Scientist: Which surface of the target, an inorganic diphosphatase from Eubacteriales, does this minibinder cover?
The target sequence: MSNERVIDACRLYCEENNLLHEYSVFLEQEEALQTGKQYLGKVINVTVDRPLGSHHPKHSDIVYPVNYGYCDEVFAADGEPQDVYILGIYEPISVFKGRVIAVIRRFDDVENKWVVCPDEYIFTKEEIAEATEFQERYFKTEILMQGDF
The starting binder: QGGPKELAELREEKLDRFLEKMEEKAEELRKRLRKLKKEERKGGSEELEEEIEELENQLNALEALLSFFKNLKAFFEDEDGEGKKEFRRESR

The predicted pose of the binder on its target:
Amino acid sequence: MSNERVIDACRLYCEENNLLHEYSVFLEQEEALQTGKQYLGKVINVTVDRPLGSHHPKHSDIVYPVNYGYCDEVFAADGEPQDVYILGIYEPISVFKGRVIAVIRRFDDVENKWVVCPDEYIFTKEEIAEATEFQERYFKTEILMQGDF
Amino acid sequence: QGGPKELAELREEKLDRFLEKMEEKAEELRKRLRKLKKEERKGGSEELEEEIEELENQLNALEALLSFFKNLKAFFEDEDGEGKKEFRRESR
Repeated sequence: MSNERVIDACRLYCEENNLLHEYSVFLEQEEALQTGKQYLGKVINVTVDRPLGSHHPKHSDIVYPVNYGYCDEVFAADGEPQDVYILGIYEPISVFKGRVIAVIRRFDDVENKWVVCPDEYIFTKEEIAEATEFQERYFKTEILMQGDF
Repeated sequence: QGGPKELAELREEKLDRFLEKMEEKAEELRKRLRKLKKEERKGGSEELEEEIEELENQLNALEALLSFFKNLKAFFEDEDGEGKKEFRRESR
């Protein structure tokens, strides 16, 4: 079997086992991860609609310890704006321009989340995990940075 | 076609078979990759290096697919509290 046919065989195996929906979700996730990879290291504009100190609209016991929002200049898998965590800003803000430093993959969700920070800042995977745990602890996740792709 | 619970059990069984087959495919690719790398040590070429890179890319893709389905299986087996599941479905 040629190398080019391994992925095609995966689709056929999914079809044989009634897993085409799950395979479709996988493909959407992989496409979204590729988009995130292209943006690593790039500066984007973020609109903050969940500022630091605000409450989650459905889980009021959850307070955002970081600024959280979206970038509507980026194609997401479902056409929605890309959700973004902002690290390194320790006051509530409404807009931010920052460098994409990580993609947080959620294995049970078609969307991932991006992480930005001020251009001169450096964060480790452990620091990113700790800062986003308040929300990401409810998902099975993987943090992908430059070099992980 | 049974109720939702019976359908979930059938899906898990098919998922297990799928995972087993995909692991077999991954091992086949790993064996092939090891053989190519041995040939490269004997005398590499640009064509051999390109084949190795392509095979590594395909193996990485297959491992990503395996990881996705293994986590999907674990998710269906792990029944957390209602708050966790609702948060996941509606979290932005």

Colleague: Its first two helices lie against the target's helical face, from Val6 to Gln29. Its third helix and tail reach the target's His59, Asp108 and Tyr138. All structures and outcomes here are model predictions, untested by experiment.

Scientist: Take the binder mutations Glu86→Asp/Phe87→Leu. Glu86 grazes target His59, while Phe87 contacts a patch including His59, Ile62, Tyr138 and Phe139.

Colleague: Predicted affinity holds steady, so the starting binder remains the working design. Leu87 keeps target His59, Ile62 and Tyr138, which apparently suffices.

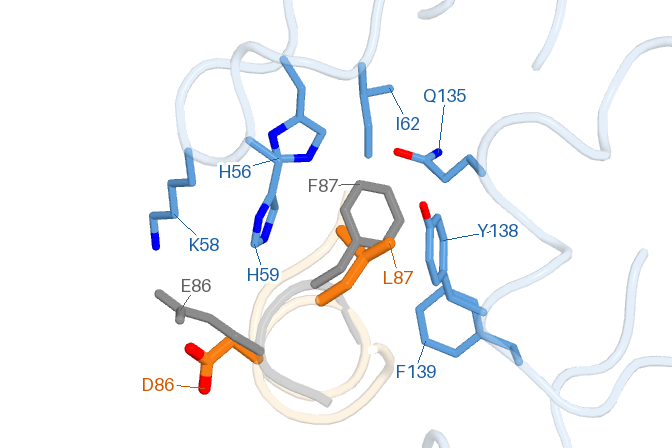
Glu86→Asp/Phe87→Leu near target His59, Ile62 and Tyr138, with old side chains gray, new ones orange and target residues blue. Throughout, dashed lines are the polar contacts of just the one model drawn; a bond that most other predictions lack is treated as absent in the text.

Scientist: What about Arg32→Phe/Glu51→Leu/Gln58→Met/Phe68→Thr? Arg32 brushes target Met1, Glu51 has no steady partner, Gln58 meets Val6, and Phe68 covers Glu22, Val25, Phe26 and Gln29.

Colleague: The variant scores below the working design, with no reliable pose. Losing the Phe68 ring is a plausible cause, though not isolated.

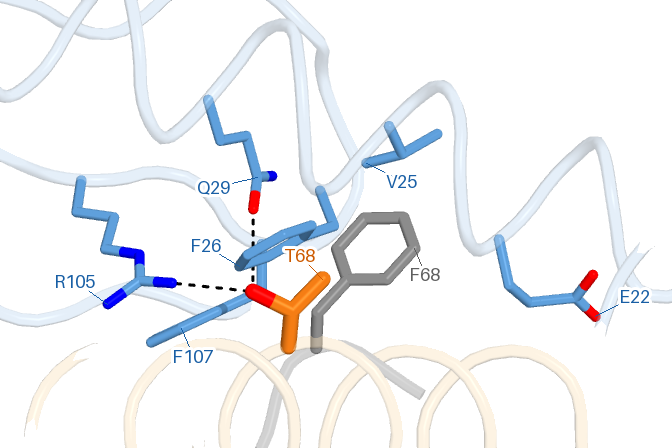
Phe68→Thr beside target Glu22, Val25, Phe26 and Gln29.

Scientist: And Phe18→Tyr/Phe87→Glu? Phe18 nestles against target Tyr13, Cys14 and Leu19.

Colleague: Predicted affinity falls, and the binder's placement is uncertain. Either the hydroxyl or the charge could be costly against largely nonpolar neighbors.

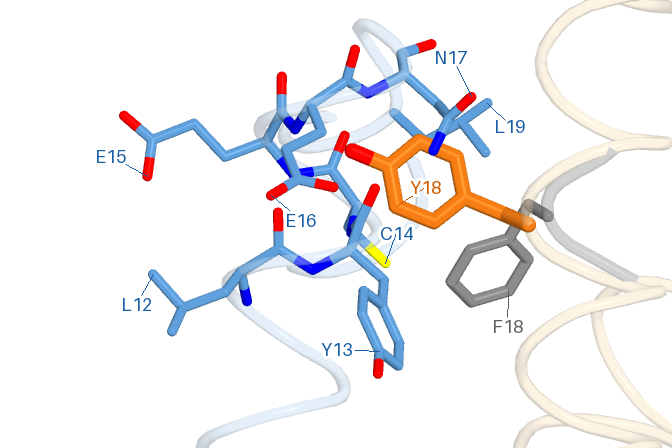
Phe18→Tyr, overlaid on the earlier pose, near target Tyr13, Cys14 and Leu19.

Scientist: Suppose the rings covering target Phe26 and Tyr138 change together, in Phe68→Asn/Phe87→Tyr.

Colleague: That is predicted to bind worse, without a trustworthy pose. Small, polar asparagine may cover target Val25 and Phe26 poorly, but Tyr87 could contribute.

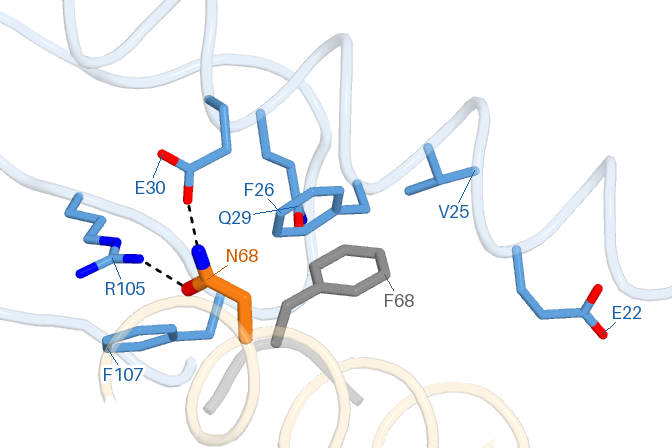
Phe68→Asn beside target Val25 and Phe26.

Scientist: How does Phe18→Trp/Glu90→Met fare? Phe18 lies by target Cys14, and Glu90 forms a salt bridge with target Lys58.

Colleague: It scores below the working design, and no dependable pose emerges. Tryptophan may be too bulky, or the bridge may matter.

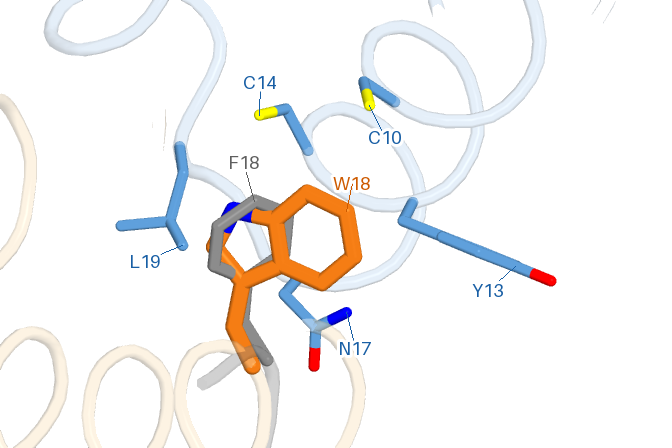
Phe18→Trp, overlaid on the earlier pose, near target Tyr13, Cys14 and Leu19.

Scientist: Then Glu90→Met alone, giving up that bridge?

Colleague: Predicted affinity is about the same, and the working design stays. Met90 rests against target Lys58 and His59. The bridge seems dispensable, which points to Trp18 as the previous variant's problem.

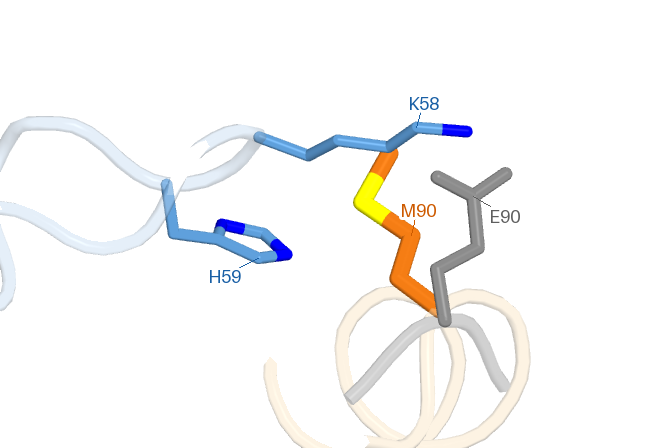
Glu90→Met beside target Lys58 and His59.

Scientist: Consider Leu15→Glu/Met22→Leu. Leu15 touches target Leu19, and Met22 touches Cys10 and Tyr13.

Colleague: Predicted affinity falls, leaving no convincing pose. A carboxylate may suit target Leu19 badly, or branched leucine may fit less well than flexible methionine.

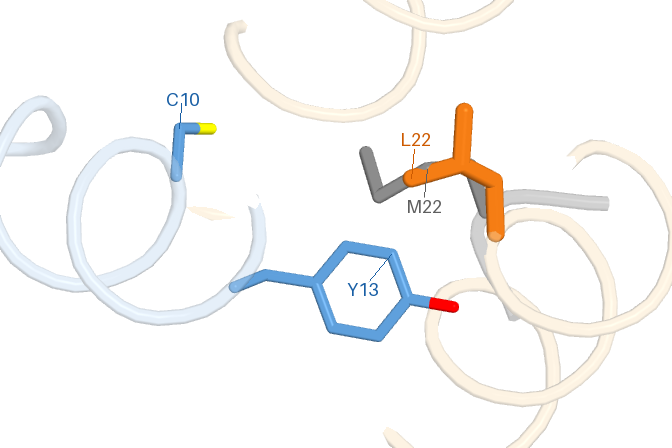
Met22→Leu beside target Cys10 and Tyr13.

Scientist: What does Phe87→Gln do to the patch around target Tyr138?

Colleague: It scores level with the working design and is not kept. Gln87 only skims target His59, but binder Arg88 gains a salt bridge to Asp61, and binder Arg89 a hydrogen bond to the Asp108 backbone. These may compensate for the ring.

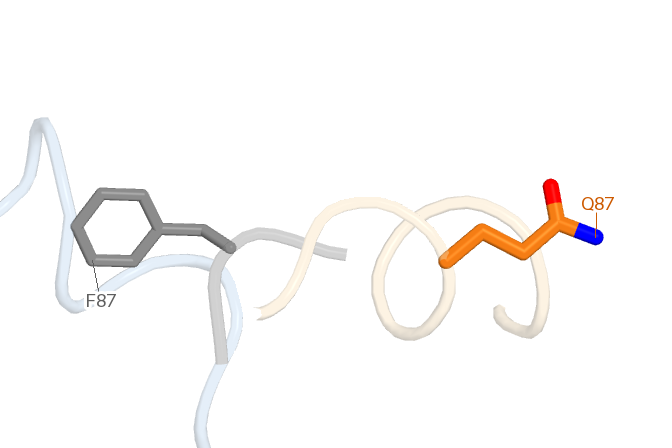
Phe87→Gln, with the old binder overlaid on the new pose and no target residue close enough to draw.

Scientist: And Lys14→Asn/Ala61→Trp? Lys14 barely reaches target Asn17 and Asn18, and Ala61 barely reaches Ile7 and Phe26.

Colleague: Predicted affinity rises, and this becomes the working design. Asn14 hydrogen-bonds to the backbone of target Asn17, while Trp61 lies against Val6, Ile7 and Phe26. The indole probably fills hydrophobic space that alanine leaves empty, although either mutation could supply the gain.

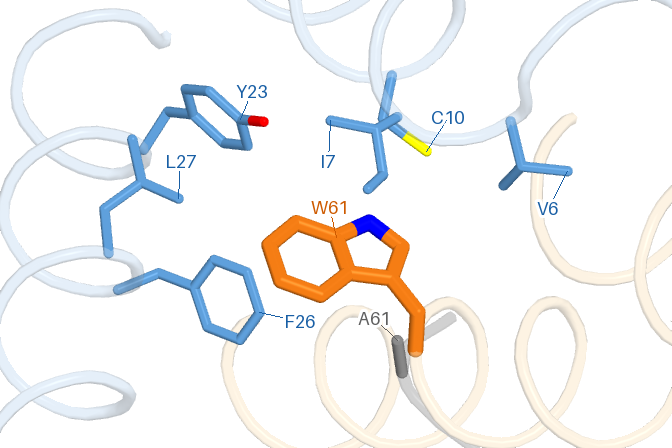
Ala61→Trp among target Val6, Ile7 and Phe26.

Scientist: What about Gln58→Val, where the glutamine leans on target Val6?

Colleague: It is predicted to bind better and is carried forward. Val58 contacts target Asn3 and Val6, and binder Leu29 also settles against Val6. A compact nonpolar side chain likely suits that valine better than an amide does.

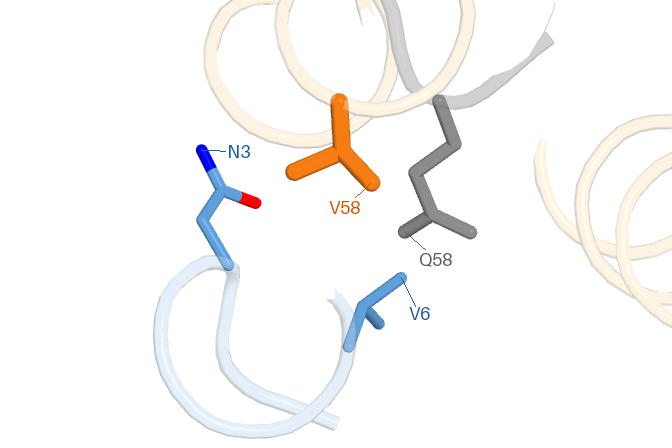
Gln58→Val beside target Asn3 and Val6.

Scientist: Now Phe68→Gln/Ala74→Glu. Phe68 still covers target Glu22, Val25, Phe26 and Gln29, while Ala74 has no steady contact.

Colleague: The variant scores below the working design. Gln68 keeps target Phe26, meets Phe107 and hydrogen-bonds to Arg105, but loses its other partners. Glu74 pairs with target Lys140. The new polar bonds apparently cannot replace the ring's packing.

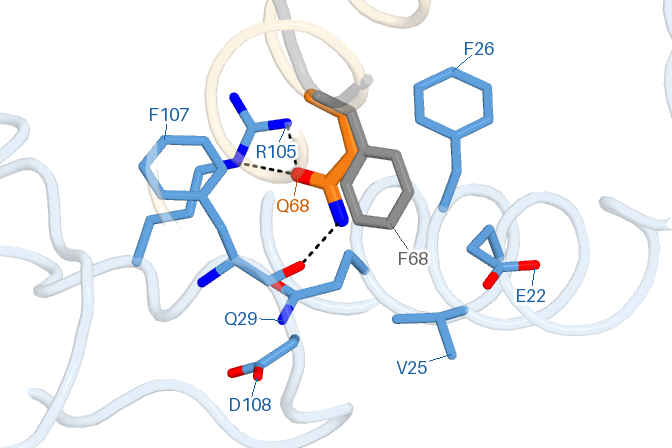
Phe68→Gln near target Phe26, Arg105 and Phe107.

Scientist: And Lys21→Phe/Lys25→Gln? Those lysines rest on target Tyr13 and Met1, respectively.

Colleague: Predicted affinity hardly moves, so neither is adopted here. Phe21 spreads over target Ala9, Cys10 and Tyr13, but binder Met22 loses the latter two, and Gln25 lets go of Met1. Gains and losses may cancel.

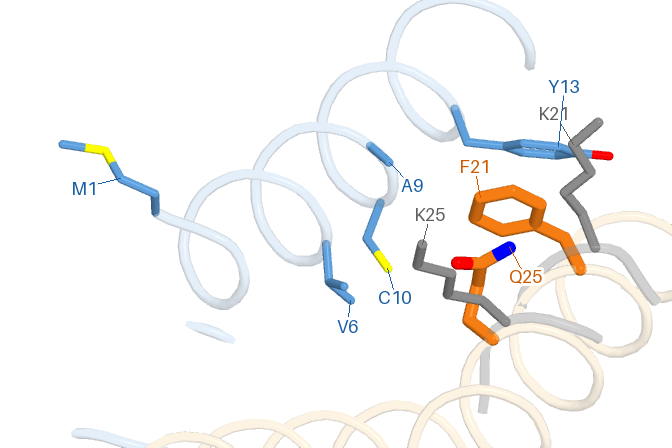
Lys21→Phe/Lys25→Gln near target Met1, Ala9, Cys10 and Tyr13.

Scientist: Take Arg32→Met/Glu54→Thr/Trp61→Met/Leu65→Met. Arg32 brushes target Met1, and Glu54 makes a backbone hydrogen bond with Asn3. Trp61 and Leu65 share target Cys10, Tyr23 and Phe26, with Trp61 also on Ile7.

Colleague: Predicted affinity falls sharply. Met65 preserves leucine's contacts, but Met61 retains only target Phe26, and the bond to Asn3 disappears. Vacating the tryptophan's space is my main suspect, though the mutations come together.

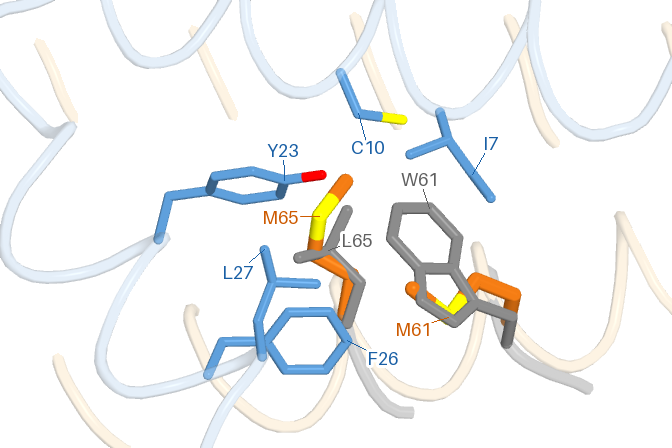
Trp61→Met/Leu65→Met near target Ile7, Cys10, Tyr23 and Phe26.

Scientist: What of Arg17→Thr/Lys21→Asn/Lys25→Tyr/Phe68→Ile? Arg17 grazes target Asn17, the lysines touch Tyr13 and Met1, and Phe68 covers the Phe26 patch.

Colleague: It is predicted to bind far worse, with no credible pose. Hydrophobicity alone may not suffice at binder position 68, but the other mutations cloud that reading.

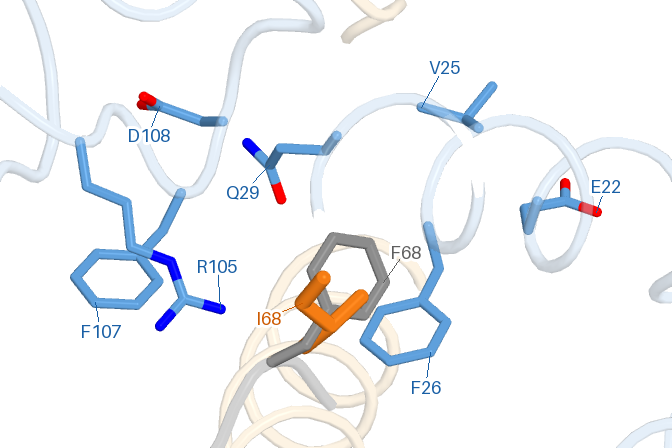
Phe68→Ile beside target Val25, Phe26 and Phe107.

Scientist: And Glu9→Lys/Phe68→Gln, pairing that same ring with a glutamate that has no steady target contact?

Colleague: Predicted affinity falls. Lys9 finds no partner, and Gln68 again reaches target Arg105 while abandoning Glu22, Val25 and Gln29. Seeing this alongside a different mutation strengthens the case for phenylalanine.

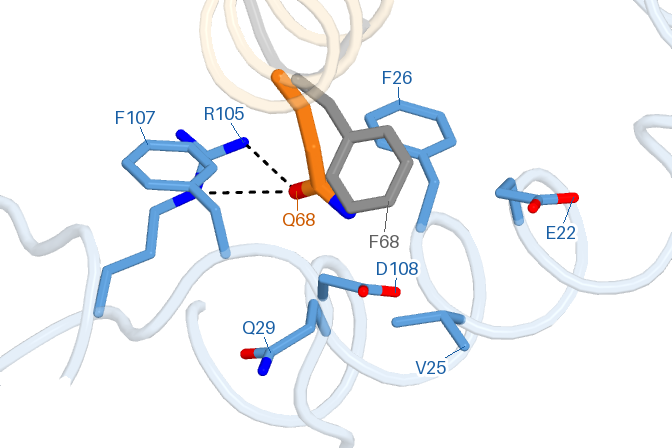
Phe68→Gln near target Val25, Phe26 and Arg105.

Scientist: Consider Lys21→Phe/Ala64→Lys/Phe76→Tyr/Arg88→Ala. Lys21 touches target Tyr13, Ala64 touches Phe26, and Phe76 has no steady partner. Arg88 forms a salt bridge with target Asp108 and contacts Phe139.

Colleague: This scores above the working design and replaces it. Phe21 covers target Ala9, Cys10 and Tyr13. Lys64 keeps Phe26 and adds a salt bridge to Glu30, Tyr76 hydrogen-bonds to Glu22, and Ala88 keeps Phe139 without the bridge. Since Phe21 brings no net gain when paired with Gln25, the new bonds to target glutamates may be responsible, but neither is isolated.

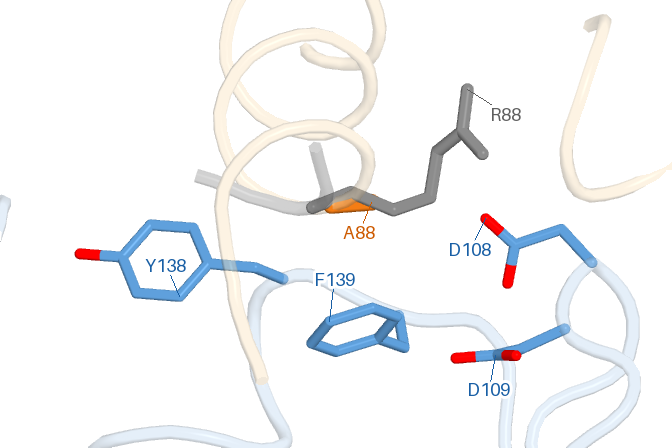
Arg88→Ala near target Asp108, Tyr138 and Phe139.

Scientist: How about Phe69→Leu/Ala74→Phe/Phe87→Leu/Arg92→Leu? Phe69 contacts target Leu19 and Glu22, Ala74 skims Lys140, and Phe87 occupies the Tyr138 patch. Arg92 forms salt bridges with target Asp49 and Asp83, despite nearby Arg50.

Colleague: Predicted affinity falls steeply. The leucines barely reach the target, and Phe74 finds no partner. Leu87 is tolerated in the starting binder, so I suspect the lost Arg92 bridges or Phe69 packing.

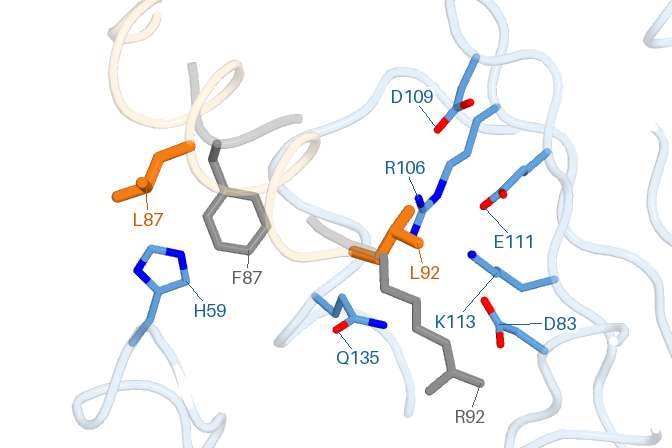
Arg92→Leu/Phe87→Leu near target His59, Asp83 and Gln135.

Scientist: And Leu72→Phe, where the leucine sits against target Glu22?

Colleague: It is predicted to bind worse. Phe72 still touches Glu22, and binder Arg92 even gains a hydrogen bond to the backbone of target Gly69. The contacts don't explain the decline.

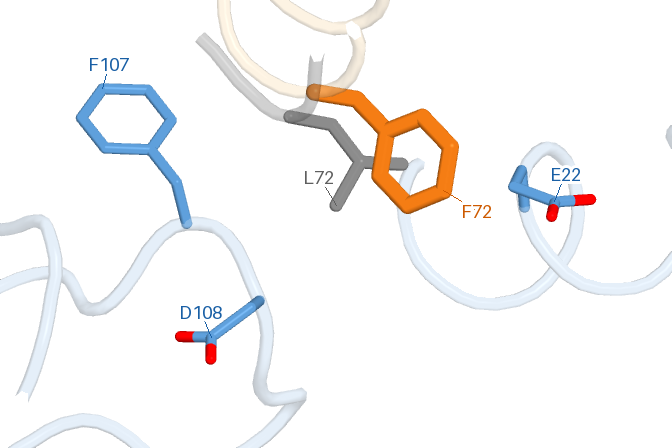
Leu72→Phe near target Glu22, Phe107 and Asp108.

Scientist: Which design comes out best overall?

Colleague: The one combining Lys14→Asn/Lys21→Phe/Gln58→Val/Ala61→Trp/Ala64→Lys/Phe76→Tyr/Arg88→Ala. It is predicted to bind far better than the start, with a confidently modelled interface.
Its sequence: QGGPKELAELREENLDRFLEFMEEKAEELRKRLRKLKKEERKGGSEELEEEIEELENVLNWLEKLLSFFKNLKAFYEDEDGEGKKEFARESR

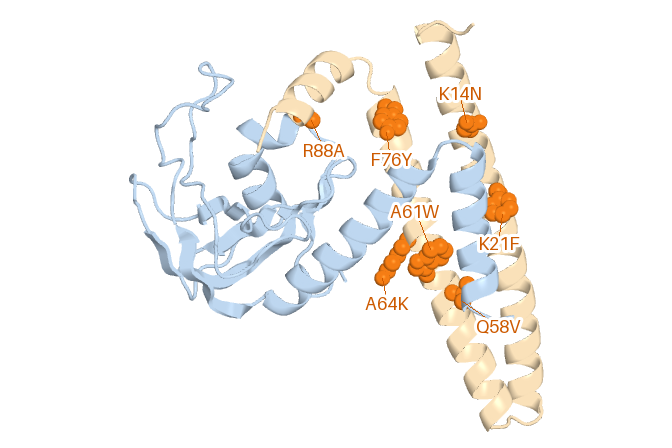
The final complex, with the target pale blue, the binder pale orange and mutated side chains as orange spheres.

Scientist: So what does this target want from a binder?

Colleague: The predictions favor close hydrophobic packing on its helical face: binder Phe18 by target Cys14 and Leu19, compact Val58 on Val6, bulky Trp61 with Leu65 over Tyr23 and Phe26, and Phe68 across Val25 and Phe26. Only Val58's benefit is shown alone.

Around that core, they favor matched polar partners: binder Asn14 for target Asn17, Lys64 for Glu30, Tyr76 for Glu22, and Arg92 for Asp49 and Asp83. Binder positions 87 and 90 look more forgiving. The predictions argue against replacing Phe68, shrinking Trp61, enlarging Phe18 or Leu72, or trading broad packing for a stray polar bond.